Edits to a minibinder against Cysteiniphilum polyketide cyclase

The target was a polyketide cyclase from Cysteiniphilum.

Target sequence: MMYMKSYSKTYSNVTPQQIWMIWSDIQKRTLWDDDTEWAMINGDFKTGNTFHFKPKGDPKLKMKIVECIPNKSFTDYFRLPFGHLYGIHKIQECEEGICITTTIQIKGYLSWLWQKLLGEKIVATLPRQTELLVKVAREI

Starting binder sequence: SPMRLIAPTARAAAALEASDPDADDDDIYDYPFFDDDEEPNATDEEIRQRYREARLSPEERLRYFLLMIAGILILIIIVIIEDQ

Structure prediction before any mutation:
Amino acid sequence: MMYMKSYSKTYSNVTPQQIWMIWSDIQKRTLWDDDTEWAMINGDFKTGNTFHFKPKGDPKLKMKIVECIPNKSFTDYFRLPFGHLYGIHKIQECEEGICITTTIQIKGYLSWLWQKLLGEKIVATLPRQTELLVKVAREI
Amino acid sequence: SPMRLIAPTARAAAALEASDPDADDDDIYDYPFFDDDEEPNATDEEIRQRYREARLSPEERLRYFLLMIAGILILIIIVIIEDQ
Repeated sequence: MMYMKSYSKTYSNVTPQQIWMIWSDIQKRTLWDDDTEWAMINGDFKTGNTFHFKPKGDPKLKMKIVECIPNKSFTDYFRLPFGHLYGIHKIQECEEGICITTTIQIKGYLSWLWQKLLGEKIVATLPRQTELLVKVAREI
Repeated sequence: SPMRLIAPTARAAAALEASDPDADDDDIYDYPFFDDDEEPNATDEEIRQRYREARLSPEERLRYFLLMIAGILILIIIVIIEDQ
């Protein structure tokens, strides 16, 4: 069983390197995700490492980086009972600018449960988070 | 916030995973010791011993499993109610 949903939008006046600098600096998550109280990583932003963040009103979450291609894409992941949630983040250059795509993918026997409790809510936040991400990225 | 609803169930599942007697020793060391317990001077054998001693008994694992299952059922009921 699988749930998969994407949000995608193209932006001018920003570079893949600027977006990547914001994504890969985990502590900067609080600038573009206003539901996050803090975020931290020990060591480099790379495949195999983990980072933590604390949503407002929620317990701290540990996420694992399972794919990392600098300036192009990364995927983070966390585990749920009988479920797996992936956040797939991509930067693609096109003629009119930089296309930023975020995909939420949920796999496992209880994927519909986590879709209803988490997936749909996360997807709903993607338009605002992407706008804030680009705003922050343009300023560096 | 949805993670507050999920947290008790997720914590029970995490405790079961951390205590799994069939878990690879390398997986055990990577999971808990790198995130919460940073002891750079500890030997591999000392870390393995701490982890073995921290594992749950069969009775404790059964309790956490039952808590996880009950939590999942409650979450399913919540979703069903919200869909009406």

Every structure and every effect on binding reported here came from computation, not experiment.

(1) For P32G, predicted binding remained about that of the starting design, which stayed the baseline (the best design so far). In a binder loop, P32 had made no steady contact, whereas G32 formed a backbone hydrogen bond with target K62. Binder Y29, F33 and F34 also settled against target K62, F78 and K60, respectively, without a net benefit.

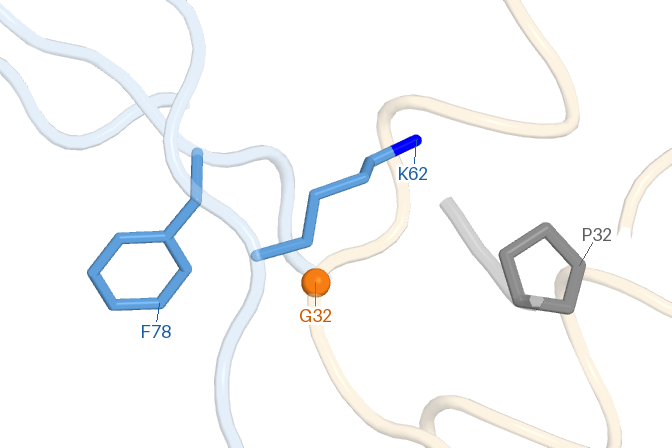
P32G near target K62 and F78, with the old binder overlaid on the new pose, the old side chain gray, the new one orange and target residues blue. In every panel, a dashed line is a polar contact in that particular model; the text follows the consensus of the predictions, so the two can differ.

(2) After R63E, the mutant showed about the same predicted affinity, and the baseline stood. Neither residue at this helix 5 position engaged the target steadily, which probably explains why the charge reversal was tolerated.

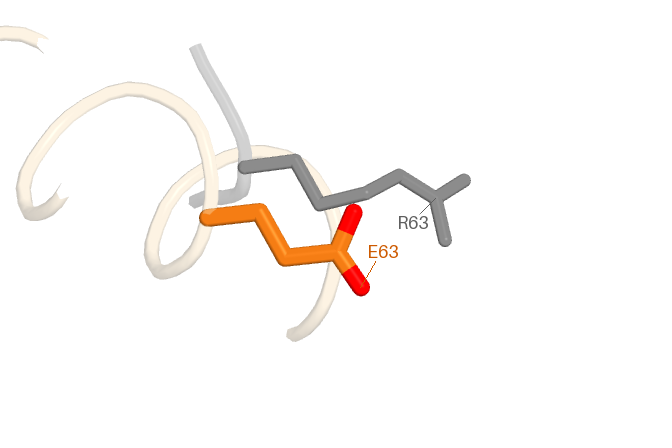
R63E, with no target residue close enough to draw.

(3) With R4N, I6L, E17M and I72E in place, predicted binding fell sharply. The mutant could not be placed reliably on the target. In the baseline, binder R4 hydrogen-bonded to target G57 and D58, I6 lay against target W114, L117 and L118, E17 formed a salt bridge with target R79, and I72 rested on target F82 and L110. Losing the salt bridge or putting a charge against a nonpolar patch could have been costly, but no edit was isolated.

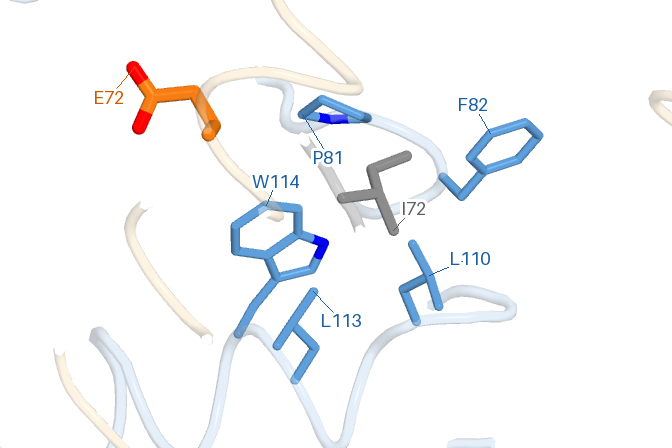
I72E overlaid on the earlier pose, near target P81, F82, L110, L113 and W114.

(4) Tighter binding was computed for T9V, Y29T, P32G and P40V together, and this mutant became the baseline. Binder V9 packed against target P81, which threonine had only grazed. The previously unengaged positions 29 and 32 made backbone hydrogen bonds, T29 with target K62 and G32 with target K62 and R79. Binder F33 gained contact with target F78 and L80, while position 40 still had no steady partner. Since P32G alone had been neutral, the gain apparently required at least one other edit.

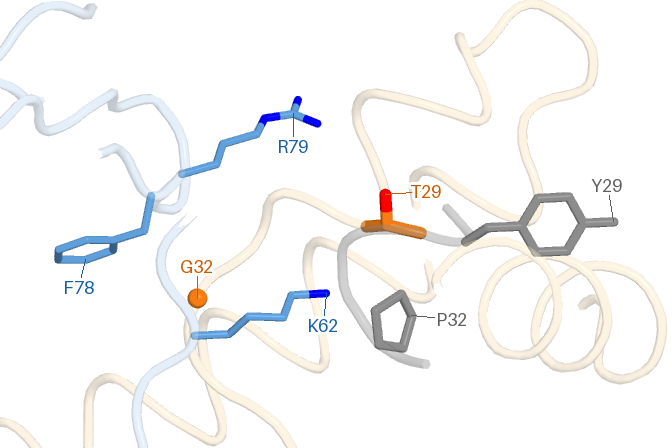
P32G and Y29T near target K62, F78 and R79, with the old binder overlaid on the new pose.

(5) Predicted binding under M3S was severely impaired. In helix 1, binder M3 had lain against target D58 and L61. Serine hydrogen-bonded to D58 but no longer reached L61, and binder F33 lost target L80. The polar bond seemingly could not replace the packing of a long nonpolar side chain.

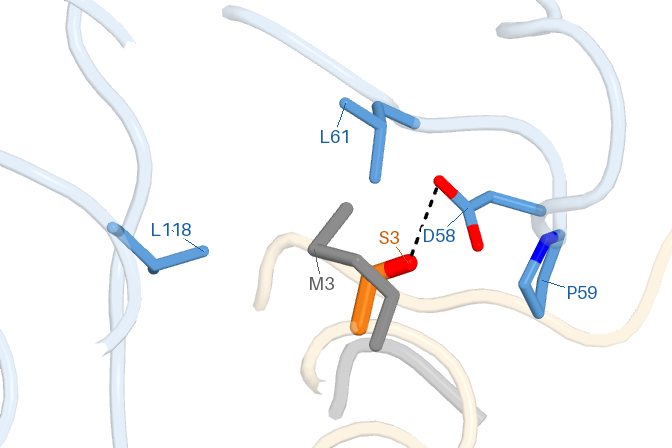
M3S near target D58, P59, L61 and L118.

(6) For R4E, I6Q, F33Y and I76V, predicted binding deteriorated greatly, and the bound arrangement was uncertain. Binder R4 had hydrogen-bonded to target G57. The others had made nonpolar contacts: I6 with target W114, L117 and L118, F33 with target L61, F78 and L80, and I76 with target W112 and L113. Added polarity at positions 6 and 33 may have suited those surfaces poorly, although the edits could not be separated.

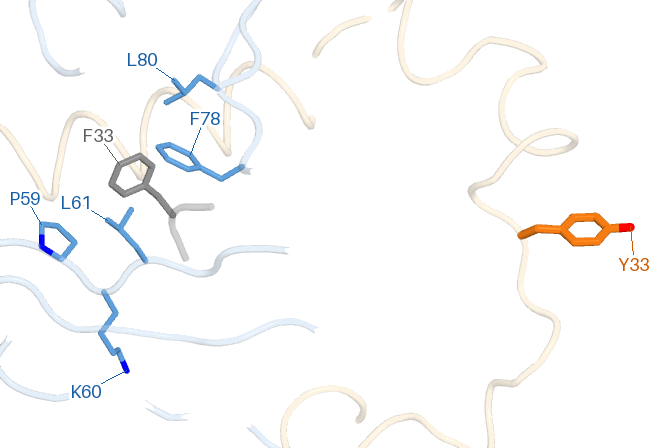
F33Y overlaid on the earlier pose, near target P59, K60, L61, F78 and L80.

(7) After A15L, the binder showed a gain in predicted affinity, and the edit was carried forward. Neither residue touched the target steadily, so the contacts did not explain the gain.

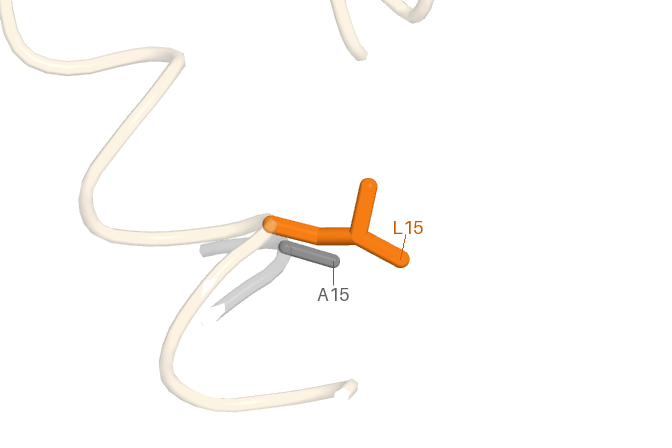
A15L, with no target residue close enough to draw.

(8) With S1Y in place, modelled binding fell. The binder's N-terminal serine had hydrogen-bonded to target D58, which tyrosine only brushed. Binder M3 also lost target L117, and binder F33 lost target P59. The short side chain probably placed its hydroxyl better for the carboxylate.

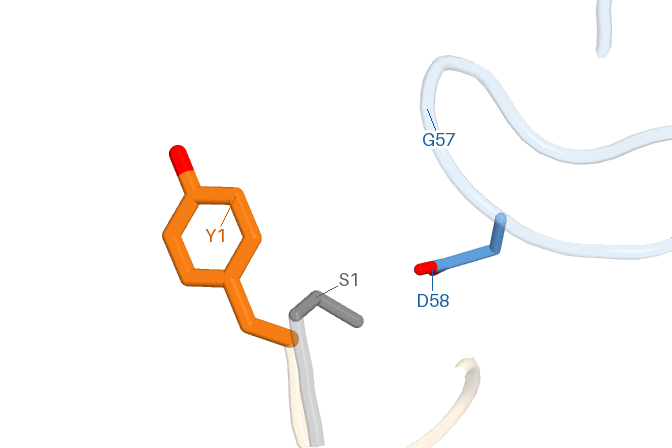
S1Y near target G57 and D58.

(9) Much weaker binding was computed for G32E. Glutamate leaned on target K62 but gave up glycine's backbone hydrogen bonds with target K62 and R79. Nearby, binder D30 lost its salt bridge to target K64 and its backbone bond to R79. The larger, charged side chain appeared to unseat the loop, and a new salt bridge from binder D27 to target R79 did not compensate.

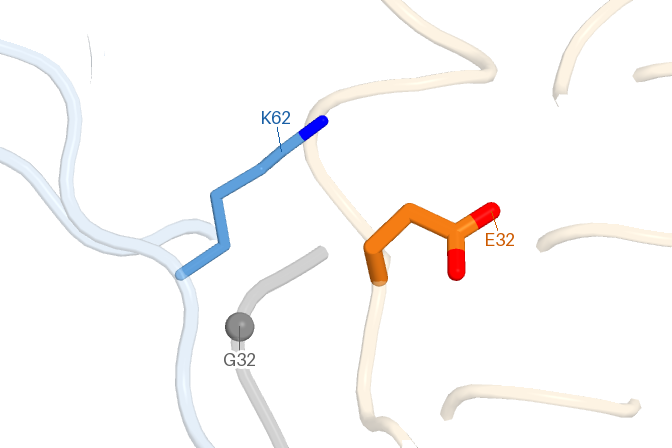
G32E near target K62, with the old binder overlaid on the new pose.

(10) Predicted binding under F34Y was improved, and this mutant became the baseline. Tyrosine kept phenylalanine's packing against target H52, K60, L61 and K62, along with the backbone bond to K60, and added a hydrogen bond to H52. Further hydrogen bonds linked binder Y31 to target R79 and binder D35 to target K60. The hydroxyl plausibly helped by finding a polar partner while the ring kept its contacts.

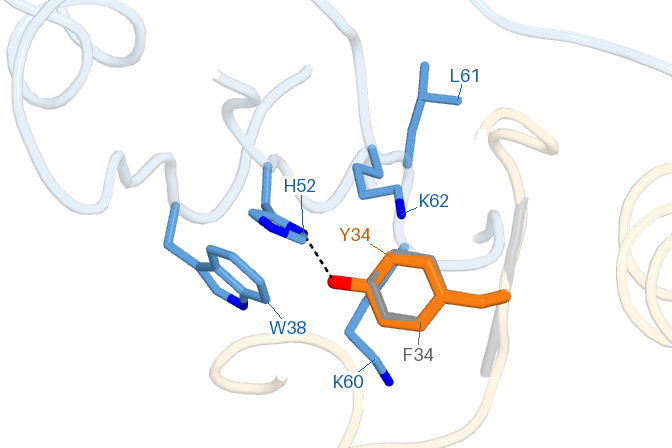
F34Y near target W38, H52, K60, L61 and K62.

(11) For D30G, predicted binding deteriorated. Glycine retained the backbone bond with target R79 but lost aspartate's salt bridge to target K64 and its packing against target Y77 and R79. This suggested that the acidic side chain in helix 2 contributed beyond its backbone.

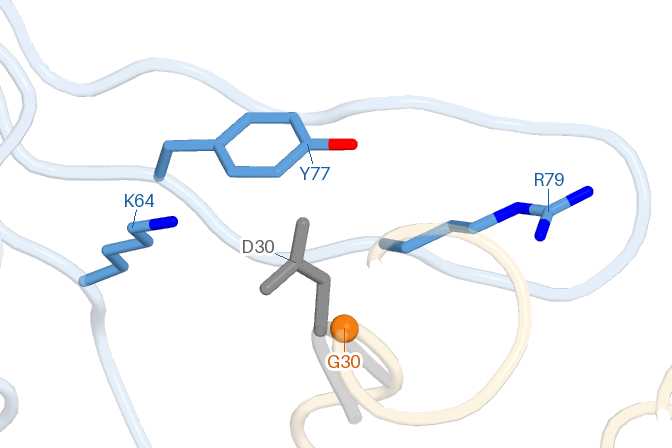
D30G near target K64, Y77 and R79.

(12) After L62E, predicted affinity was on a par with the baseline, and the edit was not kept. This helix 5 position had no lasting target contact with either residue, consistent with its tolerance of a charge.

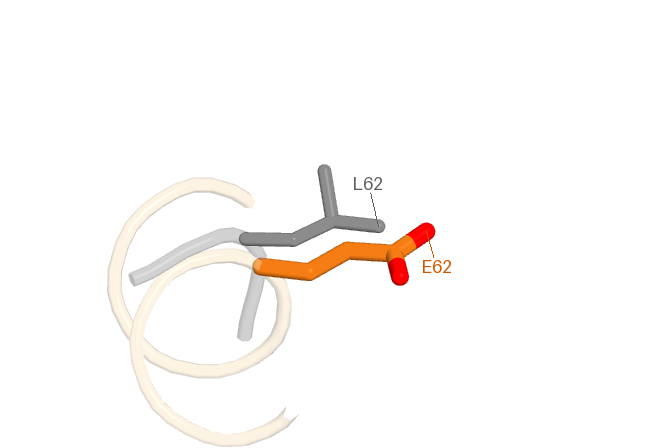
L62E, with no target residue close enough to draw.

(13) With M3L, G32A, D35G and V40P in place, predicted binding fell. Binder L3 kept methionine's contacts with target D58 and L118 and added L61, while A32 kept both backbone bonds and touched target F78. Binder G35 lost the backbone bond to target K60, and P40 traded packing against target M40 for a backbone bond to K60. Binder A7 and V9 also lost their packing against target P59 and P81, respectively. This mutant could not show which edit was responsible.

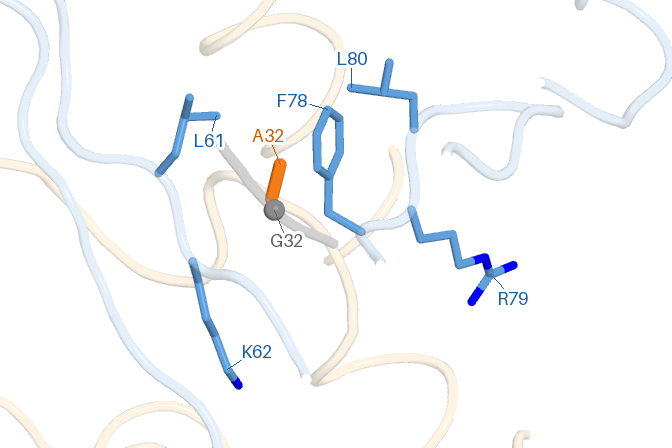
G32A near target L61, K62, F78, R79 and L80.

(14) Weaker binding was computed for V40P alone. In helix 3 of the baseline, V40 rested against target M40, whereas proline only skimmed target M40, H52 and K60. Binder Y34 also lost its backbone bond with K60. Valine thus appeared to help seat this region, and its removal may explain some or all of the preceding mutant's loss.

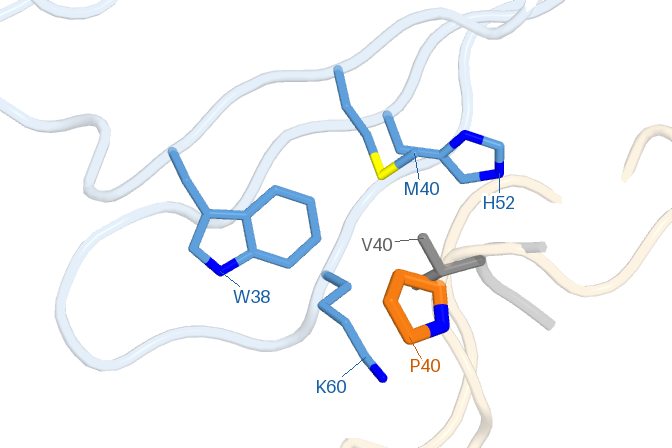
V40P near target W38, M40, H52 and K60.

(15) Predicted binding under V9A, N41R, I72T and I76Q was strongly impaired. Binder A9 scarcely reached target P81, and R41 lost asparagine's faint contact with target M40 and N42. Binder T72 kept target L110 but lost F82, while Q76 kept target L113 and added W112. The salt bridge from binder D83 to target K116 disappeared. Poorer nonpolar packing was a likely cause, though no single edit could be blamed.

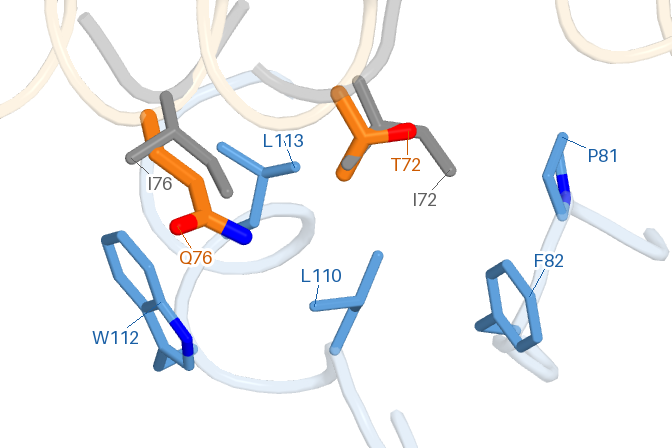
I72T and I76Q near target P81, F82, L110, W112 and L113.

(16) For G32D, predicted binding deteriorated sharply. Aspartate kept the backbone bond with target K62 and added a salt bridge to it, but lost the bond with target R79. As with G32E, binder D30 lost its bonds to target K64 and R79. Pairing with the lysine apparently did not offset the disturbance to the loop.

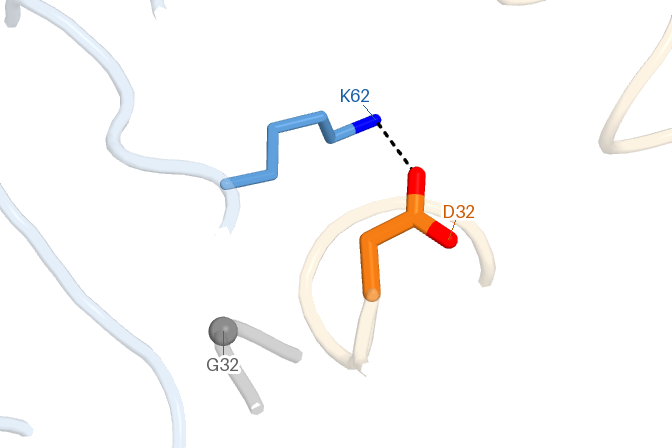
G32D near target K62, with the old binder overlaid on the new pose.

(17) After D35R, the binder showed a loss in predicted affinity. Aspartate had formed a backbone hydrogen bond to target K60, while arginine found no steady partner. Binder T29 and Y31 also lost their hydrogen bonds to target K62 and R79, respectively. A positive charge may have been unfavorable near these basic residues, although the mutant containing D35G had lost the K60 bond too.

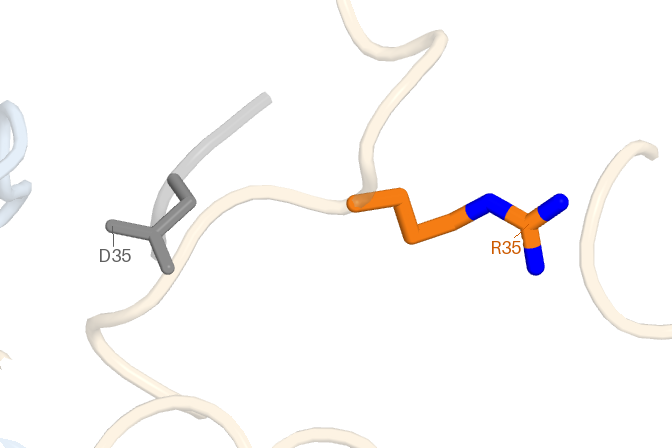
D35R, with the old binder overlaid on the new pose and no target residue close enough to draw.

The best design was mutant 10, which carried T9V, A15L, Y29T, P32G, F34Y and P40V. Its interface was modelled with confidence, and its predicted binding was far better than that of the starting design.

Final binder sequence: SPMRLIAPVARAAALLEASDPDADDDDITDYGFYDDDEEVNATDEEIRQRYREARLSPEERLRYFLLMIAGILILIIIVIIEDQ

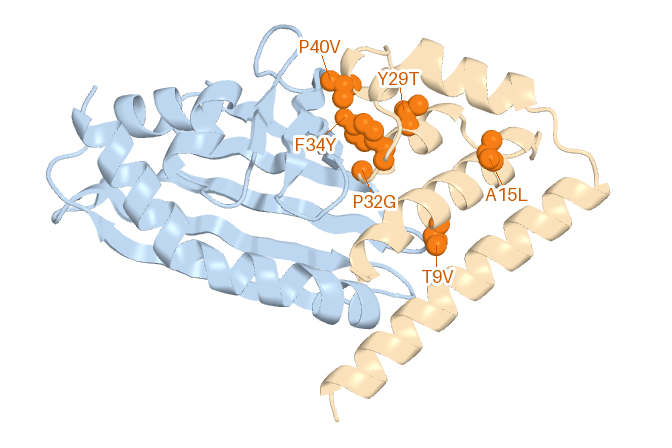
The whole final complex, with the target pale blue, the binder pale orange and side chains that differ from the start as orange spheres.

The predictions favored a binder loop whose backbone paired with target K60, K62 and R79. Binder position 32 was best left as glycine, followed by F33 against target L61, F78 and L80, and by Y34 bonded to target H52. Aspartate was preferred at binder positions 30 and 35. In the final model, acidic binder residues E17, D30, D37 and D44 met target R79, K64, K60 and K62, respectively.

Around the loop, the predictions favored a long nonpolar side chain at binder position 3, serine at 1, leucine at 15 and valine at 40. Nonpolar binder residues I6, V9, I72 and I76 covered target P81, F82, L110, L113 and W114, although these positions were edited only in combination. The changes to avoid were chiefly acidic residues at 32, serine at 3 and combined edits that made the nonpolar contacts more polar, followed by tyrosine at 1, glycine at 30, arginine at 35 and proline at 40.